# Designing a minibinder against the endoribonuclease YoeB

The target was the bacterial endoribonuclease YoeB.

Target sequence: MASFLSKQAKKDAKKIASSGLKSQAQTLLEILQTNPYQPPYEKLVGNLAGYYSRRINIQHRLVYEIHEQERIVRVLRMWTHYE

Starting binder: NKKKKRRKYIRKHKKKLAKLLNEMINDLANGKLKSALSKGIQIVAFAKKKGLLKYAKAIYDLVQKIFGDDDEDDDEDALKIYLIDLQDILDQIQ

Structure prediction before any mutation:
Amino acid sequence: MASFLSKQAKKDAKKIASSGLKSQAQTLLEILQTNPYQPPYEKLVGNLAGYYSRRINIQHRLVYEIHEQERIVRVLRMWTHYE
Amino acid sequence: NKKKKRRKYIRKHKKKLAKLLNEMINDLANGKLKSALSKGIQIVAFAKKKGLLKYAKAIYDLVQKIFGDDDEDDDEDALKIYLIDLQDILDQIQ
Repeated sequence: MASFLSKQAKKDAKKIASSGLKSQAQTLLEILQTNPYQPPYEKLVGNLAGYYSRRINIQHRLVYEIHEQERIVRVLRMWTHYE
Repeated sequence: NKKKKRRKYIRKHKKKLAKLLNEMINDLANGKLKSALSKGIQIVAFAKKKGLLKYAKAIYDLVQKIFGDDDEDDDEDALKIYLIDLQDILDQIQ
């Protein structure tokens, strides 16, 4: 499947790279291109129903949506900001 | 026992903060923008009053982003991003 980053996720990717997490994020992006349903992942619920997440590390998660008919994965965020 | 009282105070008010924030998120997700804004203002005030300043700051910044005169938020994913960010705060509270 083709993967695309949202405008915010592109900004997040720069922060991820400067935080030394580039290889972890790249591994997840490669998984999304191969099979976005490959475990482990979390299917989000409630007000985020329809989205998926995968851990980059203990703090940051990559949040994405799958457009099955278009065969596209859209990455919405990959940065979690809280002190 | 000062530590126990402070912990109970924080836990009690974090629980209420989480409930209020979840209600705001629901309103926002359902397009109830005026209600979501009103709740956002009240949530920030509550968090500040109870000394939960870290959460008050985070929620205030998001409320300003969502409802303020932010010049250039033409991102088609803006609402999705706001909901993700608000839920992240809610998860850290709980």

All structures and outcomes here were predicted by computation and judged at the binding interface, not measured.

## 1. Asn1Ser

Once Asn1Ser was made, the binder was predicted to grip YoeB about as tightly as the starting design, which remained the current lead. Neither side chain at the binder's N-terminus made a lasting contact with the target.

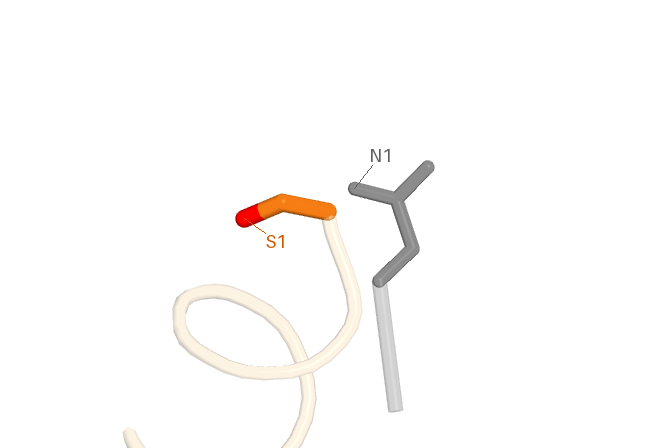
Asn1Ser, with the old side chain gray and the new one orange; target residues are blue in the close-ups, but none is near enough to appear here. Here and below, any dashes link polar atoms that lie close in one sampled model; only those that persist from model to model count as bonds in the text.

## 2. Ile81Thr

The Ile81Thr candidate was modelled as a worse binder than the current lead. In the binder's fourth helix, Ile81 rested against target Gln8, Leu76 and Arg77. Threonine, smaller and more polar, lost Leu76, which suggests that this spot needs hydrophobic bulk. A new salt bridge from binder Glu72 to target Lys11 was not enough to compensate.

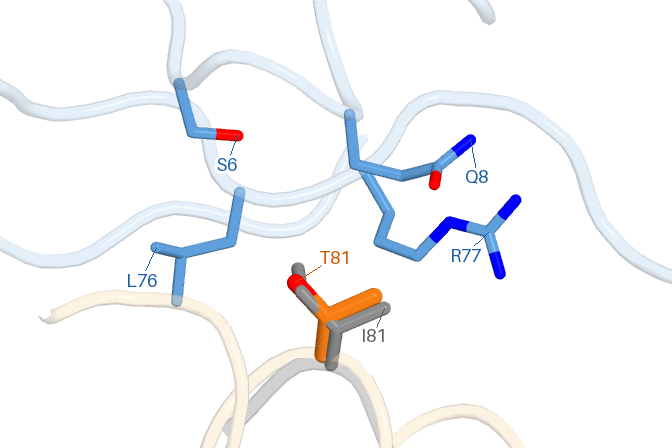
Ile81Thr with target Ser6, Gln8, Leu76 and Arg77.

## 3. Asp85Gly

Asp85Gly was expected to bind far more weakly than the current lead. Binder Asp85, also in the fourth helix, lay against target Arg77 and formed a salt bridge with it. With glycine, no reliable complex emerged. Removing the carboxylate probably cost an anchor, and glycine may also have loosened the helix.

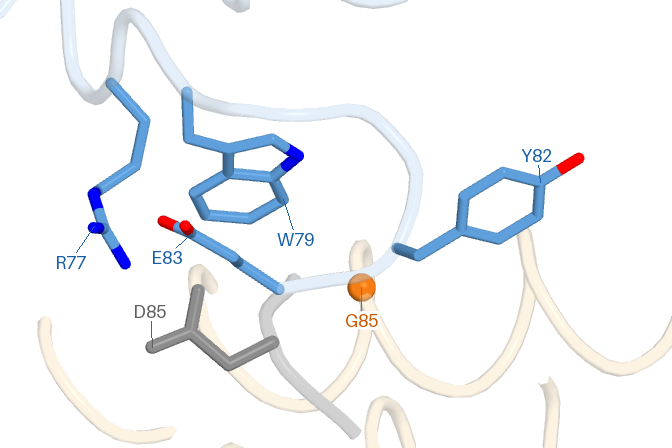
Asp85Gly with target Arg77, Trp79, Tyr82 and Glu83.

## 4. Leu83Asn and Ile89Phe

With Leu83Asn and Ile89Phe together, the predicted grip was far looser than the current lead's, and the binder could not be placed with confidence. Binder Leu83 had only grazed target Leu48, and binder Ile89 had no stable partner, so lost contacts explained little. Either replacement might have disturbed the fourth helix.

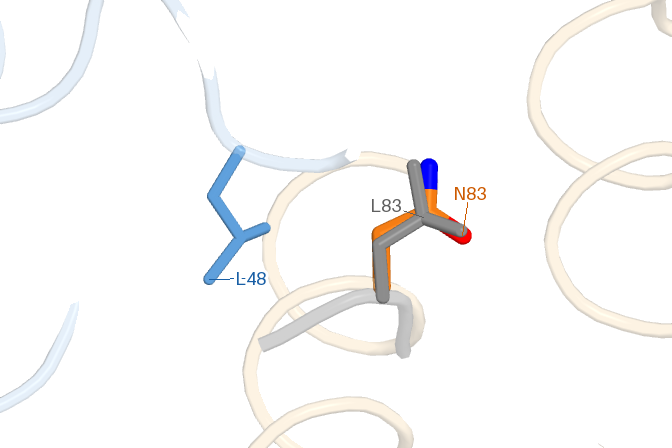
Leu83Asn beside target Leu48.

## 5. Asp85Glu

Asp85Glu was computed to be a far worse binder than the current lead. Glutamate preserved the charge that had paired with target Arg77, yet the model found no convincing bound arrangement. Side-chain length therefore seemed to matter as well as charge.

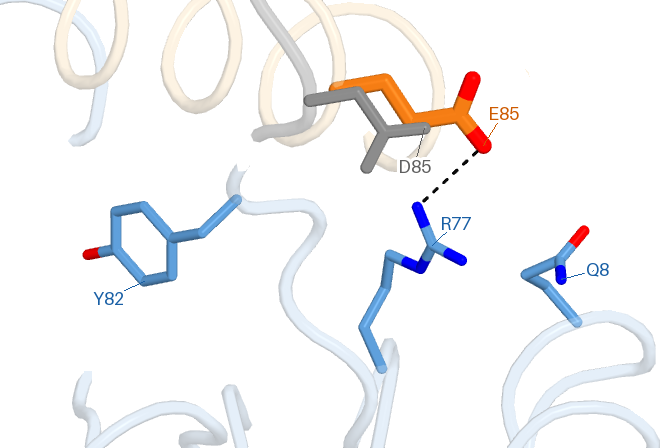
Asp85Glu with target Gln8, Arg77 and Tyr82.

## 6. Ile89Met

Ile89Met was expected to bind about as tightly as the current lead and was not kept. The flexible methionine reached target Tyr82, and binder Gln92 gained a hydrogen bond to that tyrosine's backbone. However, binder Lys65 moved close to the similarly charged target Arg77, perhaps cancelling the benefit.

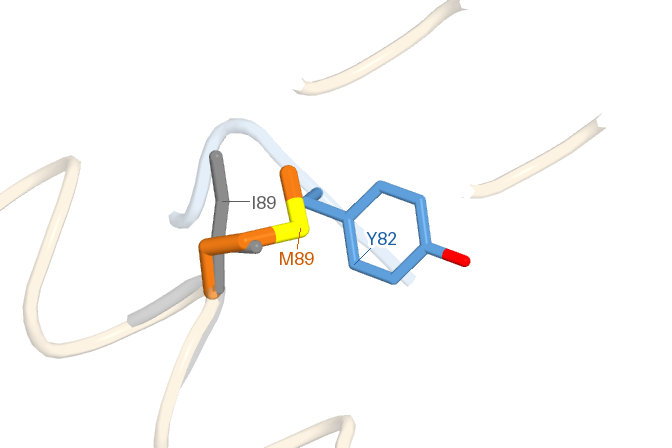
Ile89Met beside target Tyr82.

## 7. Ile81Met and Asp85Gln

Once Ile81Met and Asp85Gln were made, the modelled grip was far looser than the current lead's. Both original binder residues had leaned on target Arg77, and without them no trustworthy placement was found. Glutamine cannot form a salt bridge, a plausible cause, though the methionine may have contributed too.

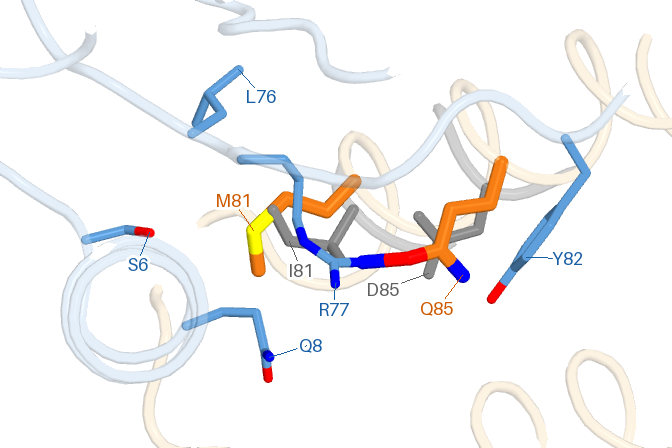
Ile81Met and Asp85Gln with target Ser6, Gln8, Leu76, Arg77 and Tyr82.

## 8. Glu76Met and Leu83Ile

The candidate carrying Glu76Met and Leu83Ile was a worse predicted binder than the current lead. Binder Glu76, in the loop before the fourth helix, had formed a salt bridge with target Arg74; methionine found no regular partner. Binder Ile83 merely brushed target Asn47 and Leu48. Binder Lys80 also slipped off target Leu76, and binder Ile84 traded target Arg77 for Tyr51. The missing charge pair was a likely cost, but neither replacement was tested alone.

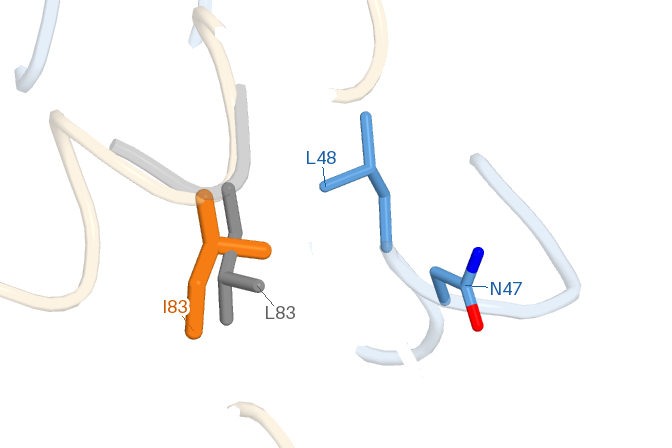
Leu83Ile with target Asn47 and Leu48.

## 9. Asp77Asn

Asp77Asn was expected to bind more weakly than the current lead. Binder Asp77, in the fourth helix, had touched target Ser6 and Leu76 and paired with target Arg74, despite lying near the negative target Glu65. Asparagine is similar in shape but neutral, and it gave no dependable complex. The attraction to the arginine apparently outweighed that nearby repulsion.

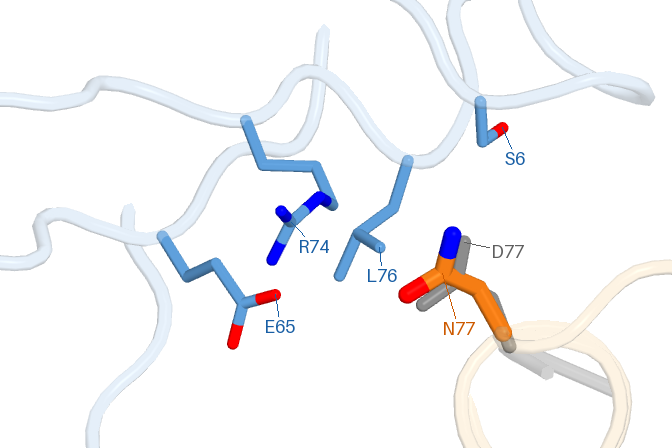
Asp77Asn with target Ser6, Glu65, Arg74 and Leu76.

## 10. Leu37Lys

With Leu37Lys, the binder was predicted to grip far more tightly than the current lead, and this candidate took its place. Position 37, in the binder's second helix, had no persistent target contact before or after. Binder Lys80 now nestled against target Glu65, already its salt-bridge partner, but that hardly explained so large a gain. An indirect effect on the binder's fold was possible.

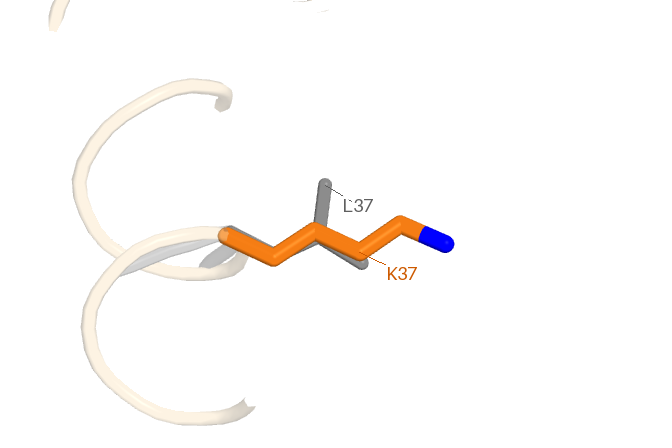
Leu37Lys, with no target residue near enough to draw.

## 11. Glu76Asp and Lys80Arg

Together, Glu76Asp and Lys80Arg gave a worse modelled binder than the current lead. The aspartate, presumably too short, lost the salt bridge to target Arg74. Binder Arg80 still paired with target Glu65 and touched target Tyr51, but it lost target Leu76 and brought positive charge near Arg74. Binder Ile81 also left that leucine. Either replacement could have been responsible.

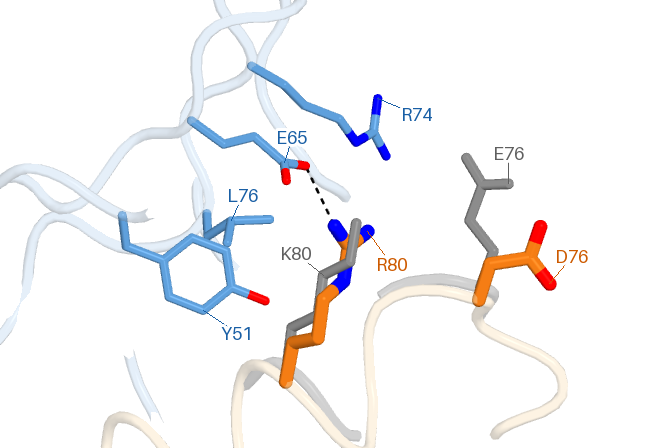
Lys80Arg and Glu76Asp with target Tyr51, Glu65, Arg74 and Leu76.

## 12. Asn26Glu and Asp88Trp

The Asn26Glu and Asp88Trp candidate was expected to bind more weakly than the current lead. In the binder's first helix, Asn26 had hydrogen-bonded to target Asn47, which glutamate only skimmed. In the fourth, tryptophan spread across target Thr80, Tyr82 and Glu83 but gave up the aspartate's salt bridge to target Arg61. The added surface apparently could not make up for the lost polar interactions.

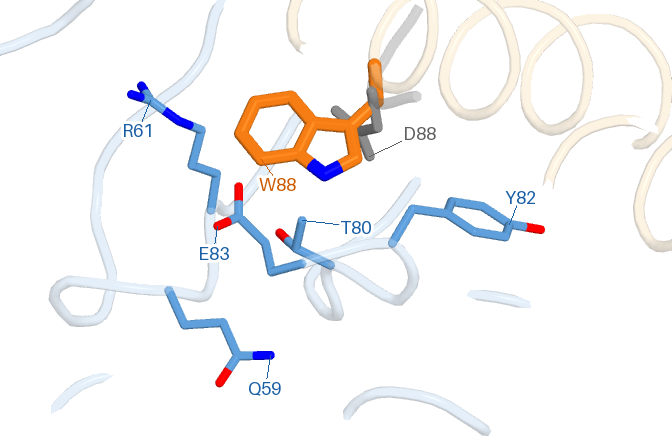
Asp88Trp with target Gln59, Arg61, Thr80, Tyr82 and Glu83.

## 13. Asn1Ser

Once Asn1Ser was made on the Lys37 background, the computed grip was about the same as the current lead's. The binder's terminus again had no lasting hold on YoeB, and the replacement was dropped.

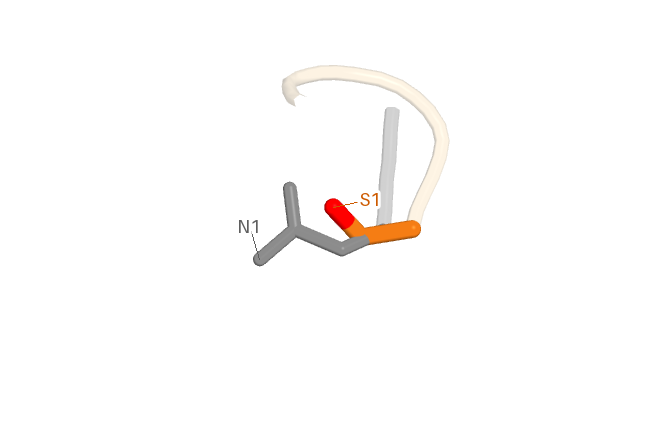
Asn1Ser, with the old binder laid onto the new pose and no target residue near enough to draw.

## 14. Asp85Glu and Asp88Glu

The candidate with Asp85Glu and Asp88Glu was a far worse predicted binder than the current lead. Binder Glu85 retained the salt bridge to target Arg77, whereas binder Glu88 stayed against target Thr80 but lost target Arg61. Target Asn47 also switched its hydrogen bonding from binder Asn26 to binder Asn22 and Gln87, hinting that the longer acids had shifted the binder's seating.

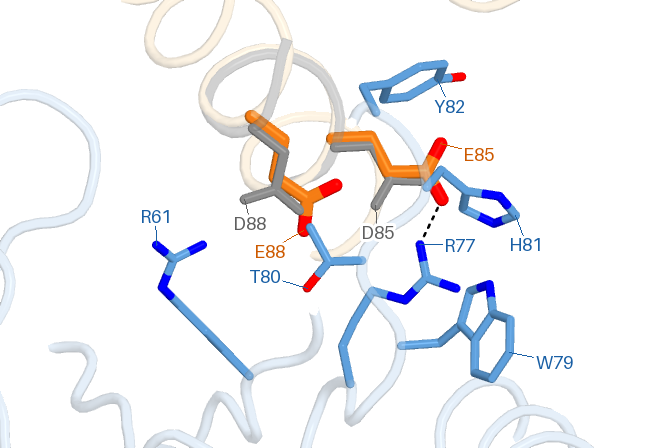
Asp88Glu and Asp85Glu with target Arg61, Arg77, Trp79, Thr80, His81 and Tyr82.

## 15. Glu23Gln

Glu23Gln was expected to bind about as tightly as the current lead and was not kept. Neither residue at this position in the binder's first helix engaged the target consistently. Binder Ala58 and Gln92 picked up contacts with target Tyr82, without evident benefit.

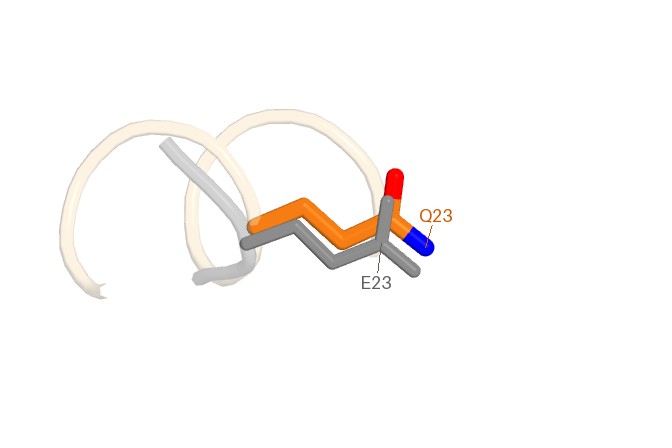
Glu23Gln, with no target residue near enough to draw.

## 16. Asp85Glu

With Asp85Glu alone on the Lys37 background, the predicted grip was looser than the current lead's. The salt bridge to target Arg77 survived, but target Asn47 changed partners just as in candidate 14, so the extra methylene seemed sufficient to reseat the binder. That candidate's steeper decline suggested that Asp88Glu had carried its own cost, probably the loss of target Arg61.

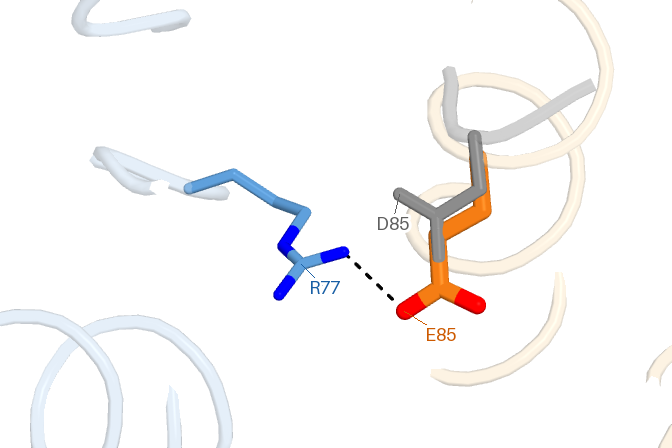
Asp85Glu beside target Arg77.

## 17. Asn22Gln and Ile25Gln

The Asn22Gln and Ile25Gln candidate was modelled as a better binder than the current lead and replaced it. Both positions lay in the binder's first helix, near target Asn47. Gln22 only brushed that residue, as Asn22 had. Gln25 kept the isoleucine's close contact and added a hydrogen bond, a natural match between amides. Binder Ile84 also reached target Leu48, and binder Ile89 reached target Tyr82, although binder Lys65 approached target Arg77. The new hydrogen bond was a plausible source of the gain, but the replacements were never separated.

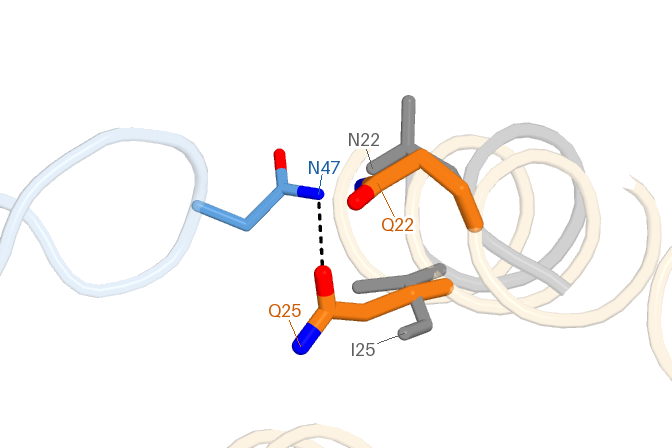
Ile25Gln and Asn22Gln beside target Asn47.

## The final design

The best design combined Asn22Gln, Ile25Gln and Leu37Lys. It had a confidently modelled interface and was predicted to bind far better than the starting design.

Final binder: NKKKKRRKYIRKHKKKLAKLLQEMQNDLANGKLKSAKSKGIQIVAFAKKKGLLKYAKAIYDLVQKIFGDDDEDDDEDALKIYLIDLQDILDQIQ

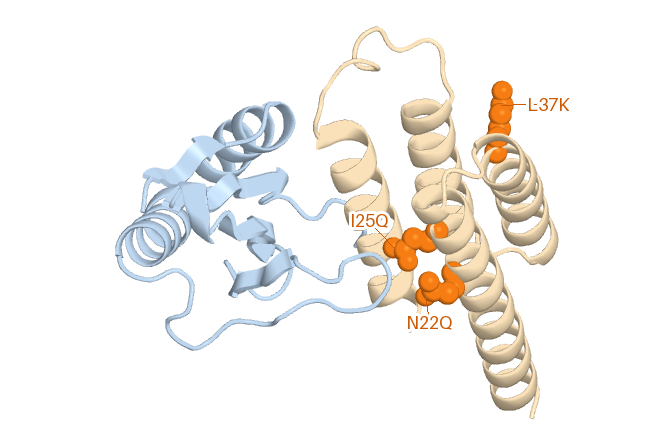
The final complex, with YoeB pale blue, the binder pale orange and side chains that differ from the start as orange spheres.

## What YoeB wants from a binder

The predictions favored acids of the right length facing the target's arginines, mostly from the binder's fourth helix: Glu76 and Asp77 for target Arg74, Asp85 for target Arg77, and Asp88 for target Arg61, which binder Asp91 also engaged in the final model. Binder Lys80 supplied the opposite charge for target Glu65.

Among these charges, the models favored hydrophobic bulk at binder Ile81, against target Leu76. Binder Ile84, never varied, covered target Leu48, Val63, Leu76 and Arg77. At target Asn47, the best design offered the neutral amides of binder Gln25 and Asn26. Lysine at binder position 37 was strongly favored, although it lay outside the interface.

The predictions argued against neutralizing or resizing the acids, most clearly binder Asp85, and against a small polar residue at binder position 81. Extra contact with target Tyr82 was not enough by itself to improve predicted binding, and no candidate that gave up a salt bridge to a target arginine matched the current lead.